# Redesigning an antibody Fv against ribosomal protein uL30

The target is the bacterial large ribosomal subunit protein uL30: MAEKKKSKLKITLVKSLIGRPETQRRTVRALGLTRMHQTVEQNDVPQIRGMVNRIRHLVKVEEA

The starting Fv, with its heavy chain (HC) and light chain (LC) each numbered sequentially: VH: EVQLQQSGAELVRPGASVKLSCTASGFTFTSHSIHWVKQRPEQGLEWIGRILPKNGNTRYAPKFQDKATITADTSSNTAYLQLSSLTSEDTAVYYCTRYSSDRRFVLDYWGQGTTLTVSS VL: DIQMTQTTSSLSASLGDRVTISCRASQDISDLLNWYQQKPDGTVKLLIYYASDLASGVPSRFSGSGSGTDYSLTISNLEQEDIATYFCQQMFSLVYTFGGGTKLEIK

The predicted pose of the binder on its target:
């Protein structure tokens, strides 16, 4: 029996956090992003899409 | 310039299968997902599913799970939508469309559409 | 599935008018709401993404607003070329759904 693959997002931090509001910094940290140009994988679920939308100007997002 | 060129209109009989094509140019085909959308006048627009050409992974709306098969050929930059066991409910215009690869959740470029008519 | 409702299926207006097209989601979609224009020849084009951001090359007379479950598209200074059907779409959930469309005609 084949199990359905879970959808994933690859999220890369591409802009500096310097001068950004604390709420954006918290969202970046909650996604597991700690360094410029770091890429993390997250489940593609509505909660993650909402978080990405909040910081959309700071990240690059790819389907995986 | 980004383009998605779709195959021409199809007239088919019930019970047959059909394979529609969508050829991409002006962008890196393996860097985007290709999505298919069905349009009927009374039912509007319905998302069918998408493929990641890079690895062939697909995701389908539950309604289309047993109707549609999406494939891609990276050597020709072409995505395909195969529809099986055709009925009159499959008569529609079918669009391919590109998912943005940047910080947007959006279908940013659309093909011209392919009209499929299922008629006895 | 998230249901997207455009209660107005057809709208008639005069050149130069301001028109507003409404879209309601069955749940909060966190501004992950797109607007598309479909011309009579079937050509589909992105107008608005993230509820309010104007897509490249789209005239500034188009604007989007709203949040949560209630969204709208506004066209100011209506022009002949704006004859089209307008669809909202959510990409918050993994099954992407569209509103039923609003056909705009010039009287």

Every structure and binding outcome here comes from computation, and none is an experimental measurement.

## What do LC phenylalanine 92 to aspartate and leucine 94 to methionine do?

The pair is predicted to bind worse than the starting design, which remains the parent. In CDR-L3, LC Phe92 rests against target Pro46 and LC Leu94 against target Asp44. The variant cannot be placed reliably on the target, so its contacts offer no explanation.

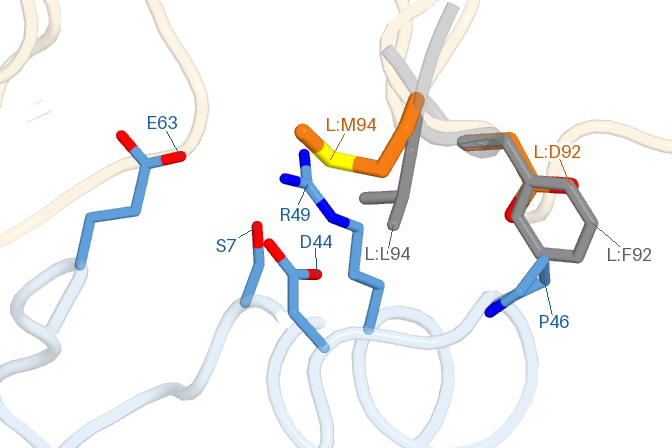
LC Phe92 to Asp and Leu94 to Met near target Pro46 and Asp44, with old side chains gray, new ones orange and target residues blue. Each close-up shows one of several predicted models, with close polar atoms joined by dashes; some don't hold up in repeat predictions, and the text doesn't count them.

## How about LC leucine 94 to phenylalanine and valine 95 to proline?

This design comes out ahead in the prediction and becomes the parent. LC Phe94 trades leucine's packing on target Asp44 for glancing contact with Ser7, Asp44 and Arg49, while LC position 95 makes no lasting contact either way. Elsewhere, HC Arg104 gains contacts with target Val59 and Val61, though HC Phe105 and LC Tyr50 each lose one. Proline may stiffen CDR-L3, but the two substitutions cannot be credited separately.

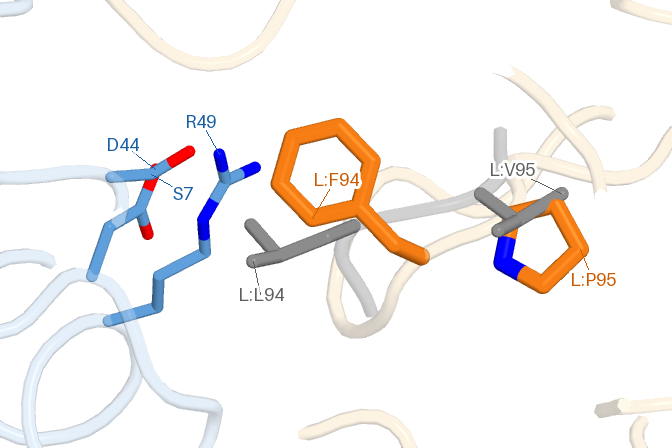
LC Leu94 to Phe and Val95 to Pro, with target Ser7, Asp44 and Arg49.

## What happens with HC arginine 104 to proline?

Predicted binding improves, and the proline is carried forward. This CDR-H3 position gives up a hydrogen bond to the backbone of target Val59 but still packs on Val61. A more rigid loop, or one less positive charge near a basic target, may outweigh the lost bond.

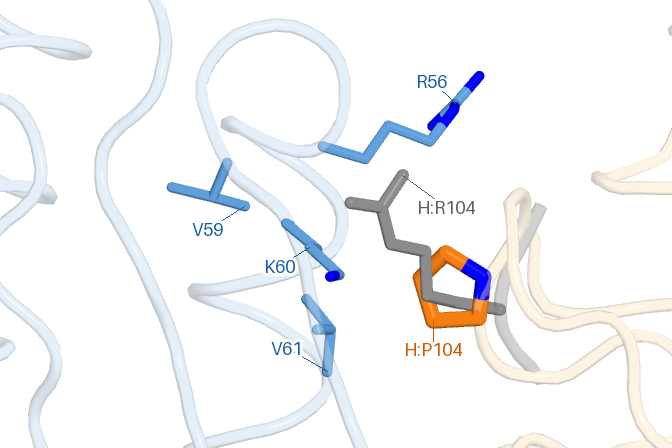
HC Arg104 to Pro beside target Val59 and Val61.

## What does LC serine 93 to isoleucine change?

It falls far behind the parent in the prediction. Serine only grazes target Pro46, whereas isoleucine packs against it and the Fv shifts. New HC contacts form with target Glu63 and Asp44, but HC Arg50 loses a hydrogen bond to target Ser7 and LC Leu32 leaves target Arg49. The branched side chain may be too bulky for this part of CDR-L3.

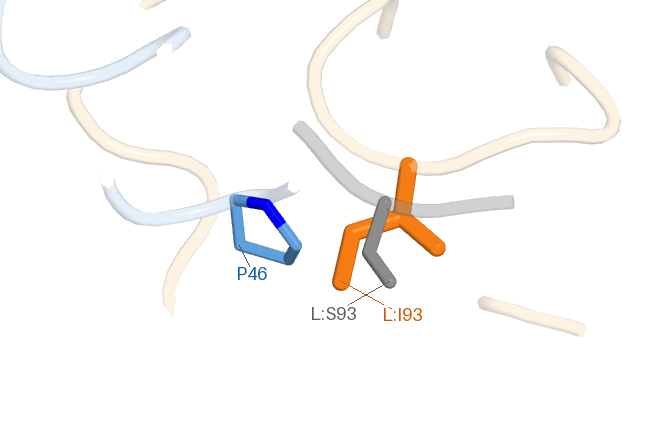
LC Ser93 to Ile beside target Pro46.

## How do HC tyrosine 99 to alanine, HC phenylalanine 105 to tryptophan and LC phenylalanine 94 to glutamine fare?

Together they are predicted to bind worse, so the parent stays. In CDR-H3, HC Ala99 loses tyrosine's packing on target Glu63, while HC Trp105 covers the same Leu9, Arg49 and Val52 as phenylalanine. LC Gln94 only brushes target Arg49. Any of the three could be responsible.

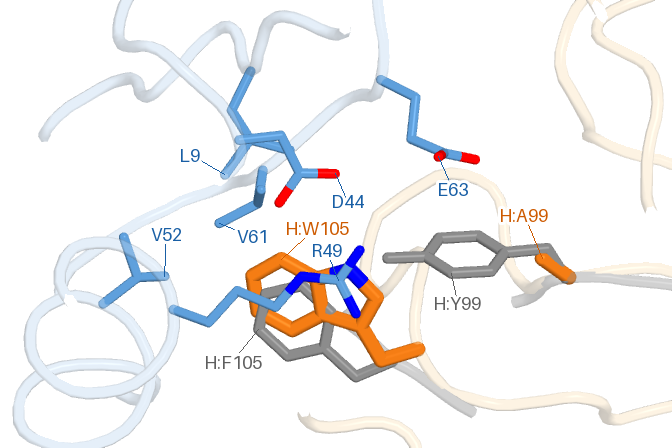
HC Phe105 to Trp and Tyr99 to Ala, with target Leu9, Arg49, Val52 and Glu63.

## What about HC leucine 52 to isoleucine, HC asparagine 57 to glutamate and LC aspartate 31 to asparagine?

The prediction puts this trio far behind, and it is dropped. In CDR-H2, HC Ile52 still packs on target Glu63 and Ala64, and HC Glu57 adds faint contact with target Lys6 and Ser7. LC position 31 skims target Asn53 as before. Such small changes do not explain the large loss.

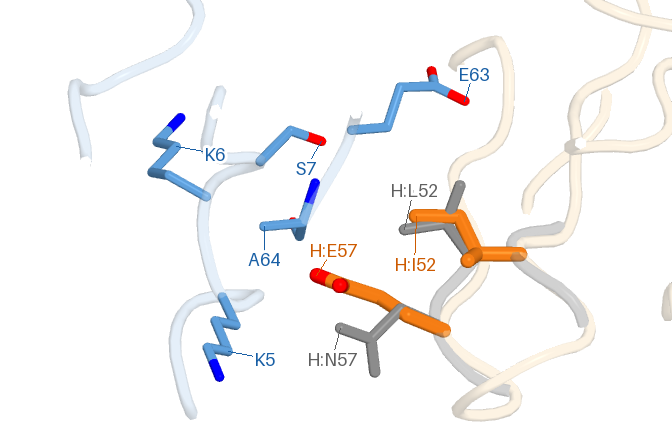
HC Leu52 to Ile and Asn57 to Glu, with target Lys5, Lys6, Ser7, Glu63 and Ala64.

## What is the effect of LC leucine 32 to histidine?

Histidine is predicted to bind far worse than the parent's leucine. Both pack on target Arg49 and Asn53 from CDR-L1, and the variant even gains contacts elsewhere. One possible reading is that a flat, polar ring fits this helix surface less well than an aliphatic side chain.

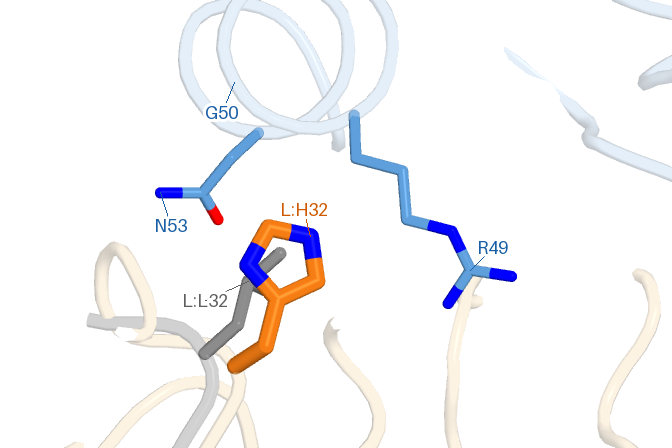
LC Leu32 to His against target Arg49 and Asn53.

## Where do LC phenylalanine 92 to tyrosine and phenylalanine 94 to leucine lead?

They come out behind in the prediction and are not kept. LC Tyr92 preserves the packing on target Pro46, but LC Leu94 loses phenylalanine's light touch on target Ser7, Asp44 and Arg49. That makes position 94 the likelier cause, though this round does not isolate it.

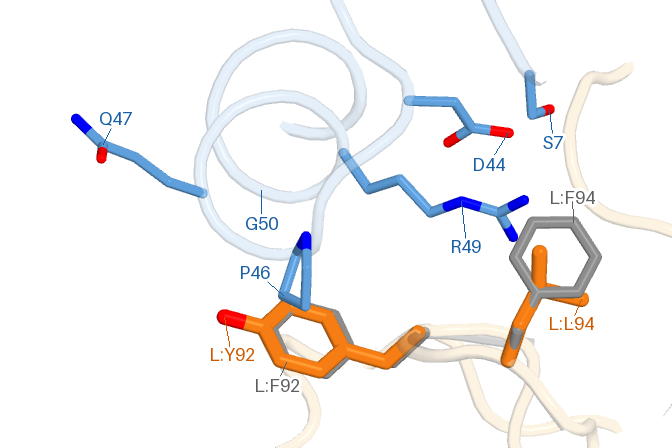
LC Phe92 to Tyr and Phe94 to Leu, with target Ser7, Asp44, Pro46 and Arg49.

## What follows from HC serine 33 to lysine, HC asparagine 57 to glutamine and LC leucine 32 to glycine?

Predicted binding is far worse, and the parent stands. In CDR-H1, HC Lys33 replaces serine's hydrogen bond to target Glu63 with a salt bridge. However, the Fv moves, HC Leu52 lifts off target Glu63 and Ala64, and LC Gly32 loses leucine's packing on target Arg49 and Asn53. HC Gln57 only grazes target Ala64. The salt bridge seems unable to offset so much lost packing.

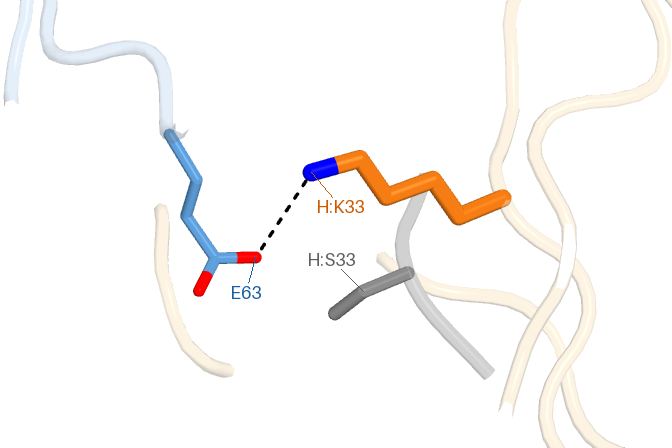
HC Ser33 to Lys beside target Glu63.

## How do HC tyrosine 99 to serine, LC methionine 91 to serine and LC phenylalanine 92 to tyrosine compare?

The combination is predicted to bind better and becomes the parent. HC Ser99 makes only faint contact with target Glu63, which HC Pro104 now packs against. LC Ser91 keeps the backbone hydrogen bond to target Arg49, and LC Tyr92 stays on Pro46. LC Phe94 settles on target Arg49 and LC Asp53 pairs with target Arg56, while HC Phe105 leaves target Val52. The smaller side chains may let the loops seat more closely, but no single substitution can claim the gain.

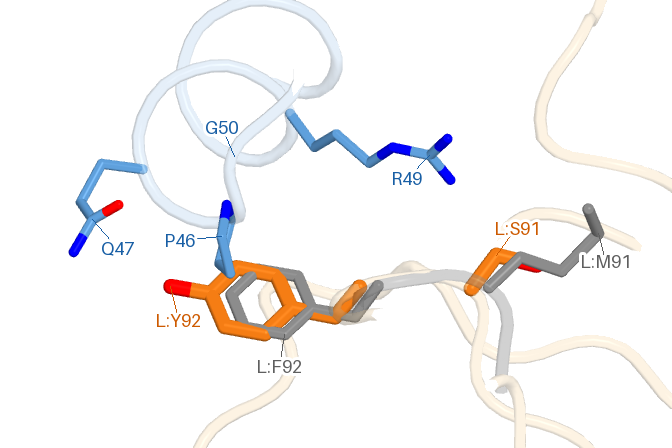
LC Phe92 to Tyr and Met91 to Ser, with target Pro46 and Arg49.

## What does HC leucine 52 to proline do?

The parent stays, as proline comes out behind in the prediction. It keeps target Ala64 but no longer packs on Glu63, which also loses its contacts with HC Ser33 and Pro104. New hydrogen bonds from HC Asn57 and Ser99 apparently fail to compensate.

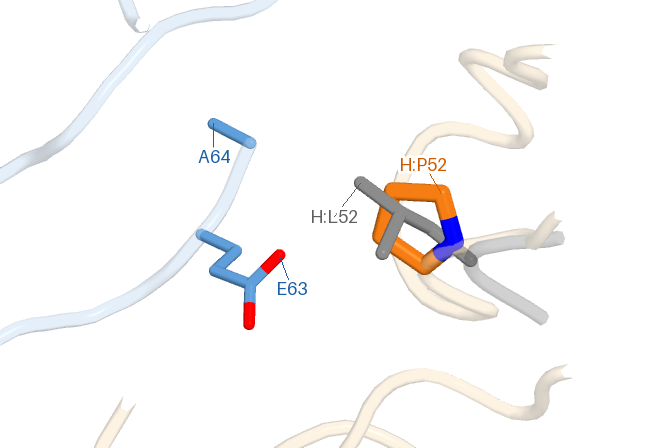
HC Leu52 to Pro beside target Glu63 and Ala64.

## How does LC tyrosine 50 to lysine fare?

Lysine is predicted to bind worse and is set aside. In CDR-L2, tyrosine packs on target Arg56. Lysine does too, and also reaches Asn53, but it brings a positive charge close to the arginine, so repulsion is a plausible cause.

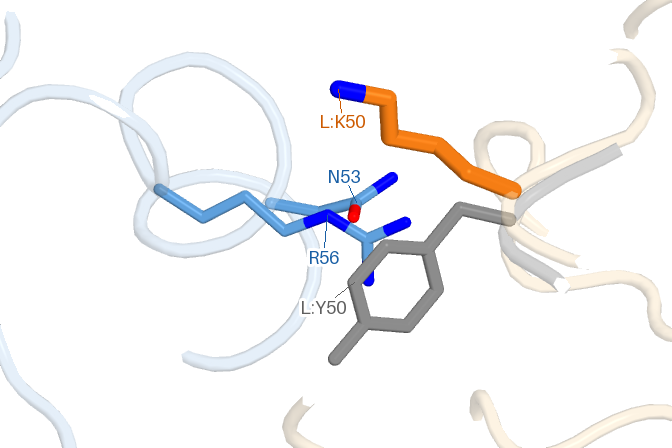
LC Tyr50 to Lys near target Asn53 and Arg56.

## What about LC leucine 32 to isoleucine and tyrosine 92 to phenylalanine?

The prediction is about level with the parent, which is retained. LC Ile32 still packs on target Arg49 and Asn53, and LC Phe92 on Pro46. Both substitutions are conservative, and the tyrosine hydroxyl appears dispensable.

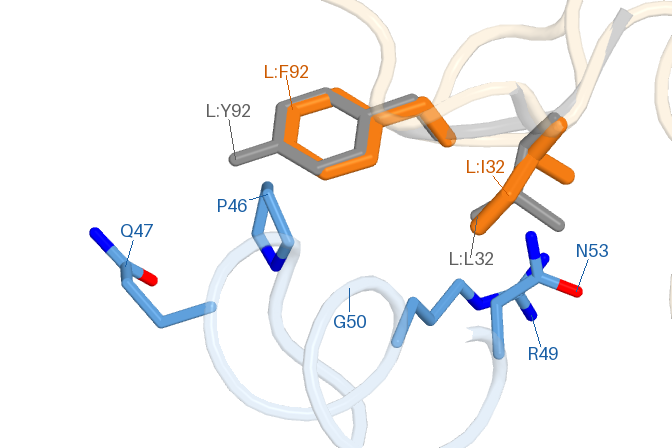
LC Leu32 to Ile and Tyr92 to Phe, with target Pro46, Arg49 and Asn53.

## What happens with HC phenylalanine 105 to tyrosine?

This variant comes out behind in the prediction and is discarded. Either ring packs on target Leu9 and Arg49, so the contacts do not show why. The partly hydrophobic site may have little room for anything beyond a plain phenyl ring.

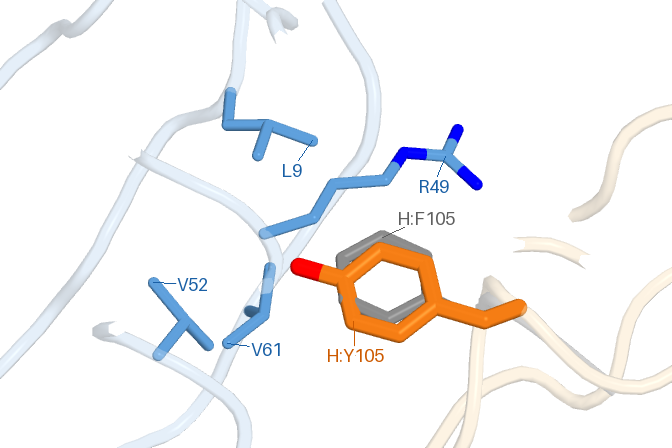
HC Phe105 to Tyr among target Leu9, Arg49, Val52 and Val61.

## What does HC aspartate 102 to asparagine change?

Predicted binding is about the same, and the parent keeps its aspartate. Neither side chain makes lasting contact with the target from this spot in CDR-H3, which may be why the charge matters little.

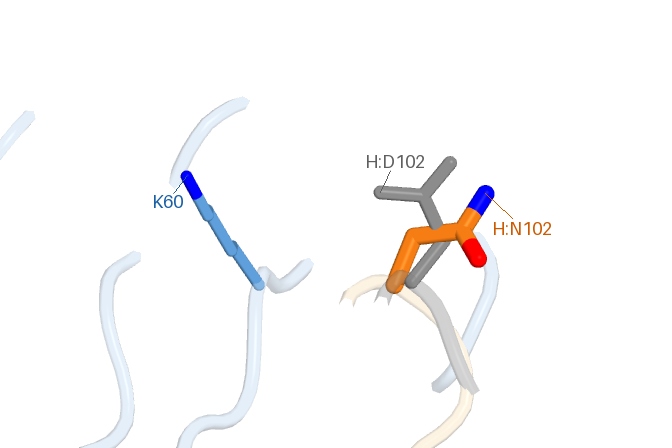
HC Asp102 to Asn, shown with target Lys60.

## Where do HC serine 33 to lysine and LC serine 93 to threonine lead?

The pair lands far behind in the prediction and is dropped. LC Thr93 packs on target Pro46, as serine does in this parent. HC Lys33 packs on target Glu63 and hydrogen bonds to its backbone, but HC Leu52, Arg59 and Pro104 each lose a contact. Lysine may crowd this region, although the branched threonine could also contribute.

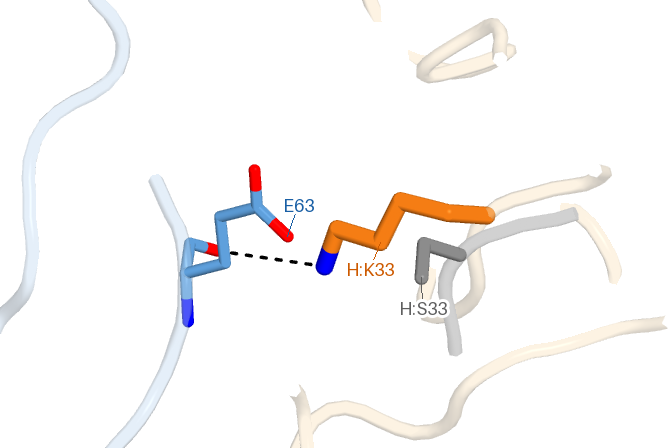
HC Ser33 to Lys against target Glu63.

## How about LC tyrosine 92 to asparagine and serine 93 to glycine?

The two designs are roughly even in the prediction, so the parent remains. LC Asn92 packs on target Pro46 and adds a hydrogen bond to its backbone, while LC Gly93 loosens its contact with that proline. The effects may cancel, and position 92 seems not to need a ring.

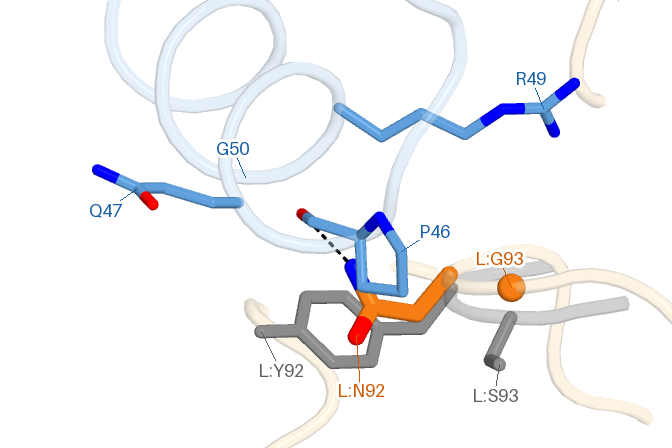
LC Tyr92 to Asn and Ser93 to Gly near target Pro46.

## What does uL30 want from a binder?

The best design carries HC Ser99 and Pro104 with LC Ser91, Tyr92, Phe94 and Pro95. It has a confidently modelled interface and is predicted to bind far better than the start: VH: EVQLQQSGAELVRPGASVKLSCTASGFTFTSHSIHWVKQRPEQGLEWIGRILPKNGNTRYAPKFQDKATITADTSSNTAYLQLSSLTSEDTAVYYCTRSSSDRPFVLDYWGQGTTLTVSS VL: DIQMTQTTSSLSASLGDRVTISCRASQDISDLLNWYQQKPDGTVKLLIYYASDLASGVPSRFSGSGSGTDYSLTISNLEQEDIATYFCQQSYSFPYTFGGGTKLEIK

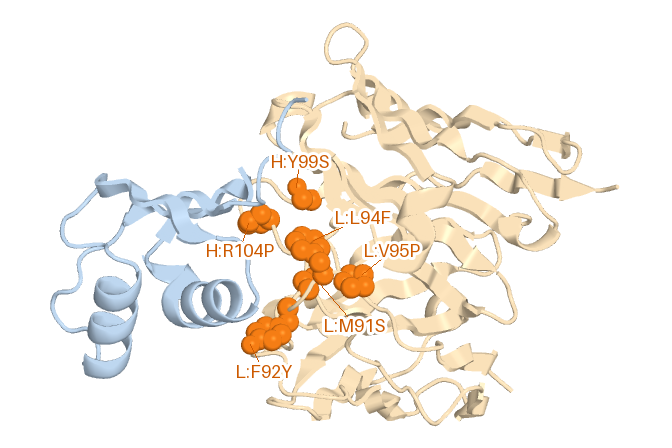
The final complex, with the target pale blue, the binder pale orange and side chains that differ from the start as orange spheres.

Two target regions carry the modelled interface. On the helical side, Arg49 takes hydrogen bonds from LC Tyr96 and the LC Ser91 backbone, and packing from LC Leu32, LC Phe94 and HC Phe105. Here the predictions favor leucine or isoleucine at LC 32 and phenylalanine at LC 94 and HC 105. Target Pro46 accepts an aromatic residue or asparagine at LC 92, beside a small residue at LC 93. Target Arg56 is served by a tyrosine at LC 50 and an aspartate at LC 53.

On the strand side, target Glu63 takes a hydrogen bond from HC Ser33 and a salt bridge from HC Arg50. The predictions favor keeping that small serine, with leucine at HC 52 covering target Glu63 and Ala64, and proline at HC 104 on target Val61 and Glu63.

They argue against isoleucine at LC 93, histidine at LC 32, proline at HC 52, tyrosine at HC 105 and lysine beside target Arg56. Lysine at HC 33 is also suspect, though it appears only alongside other substitutions. Throughout, an extra contact is a poor guide to predicted binding when it disturbs the ones already in place.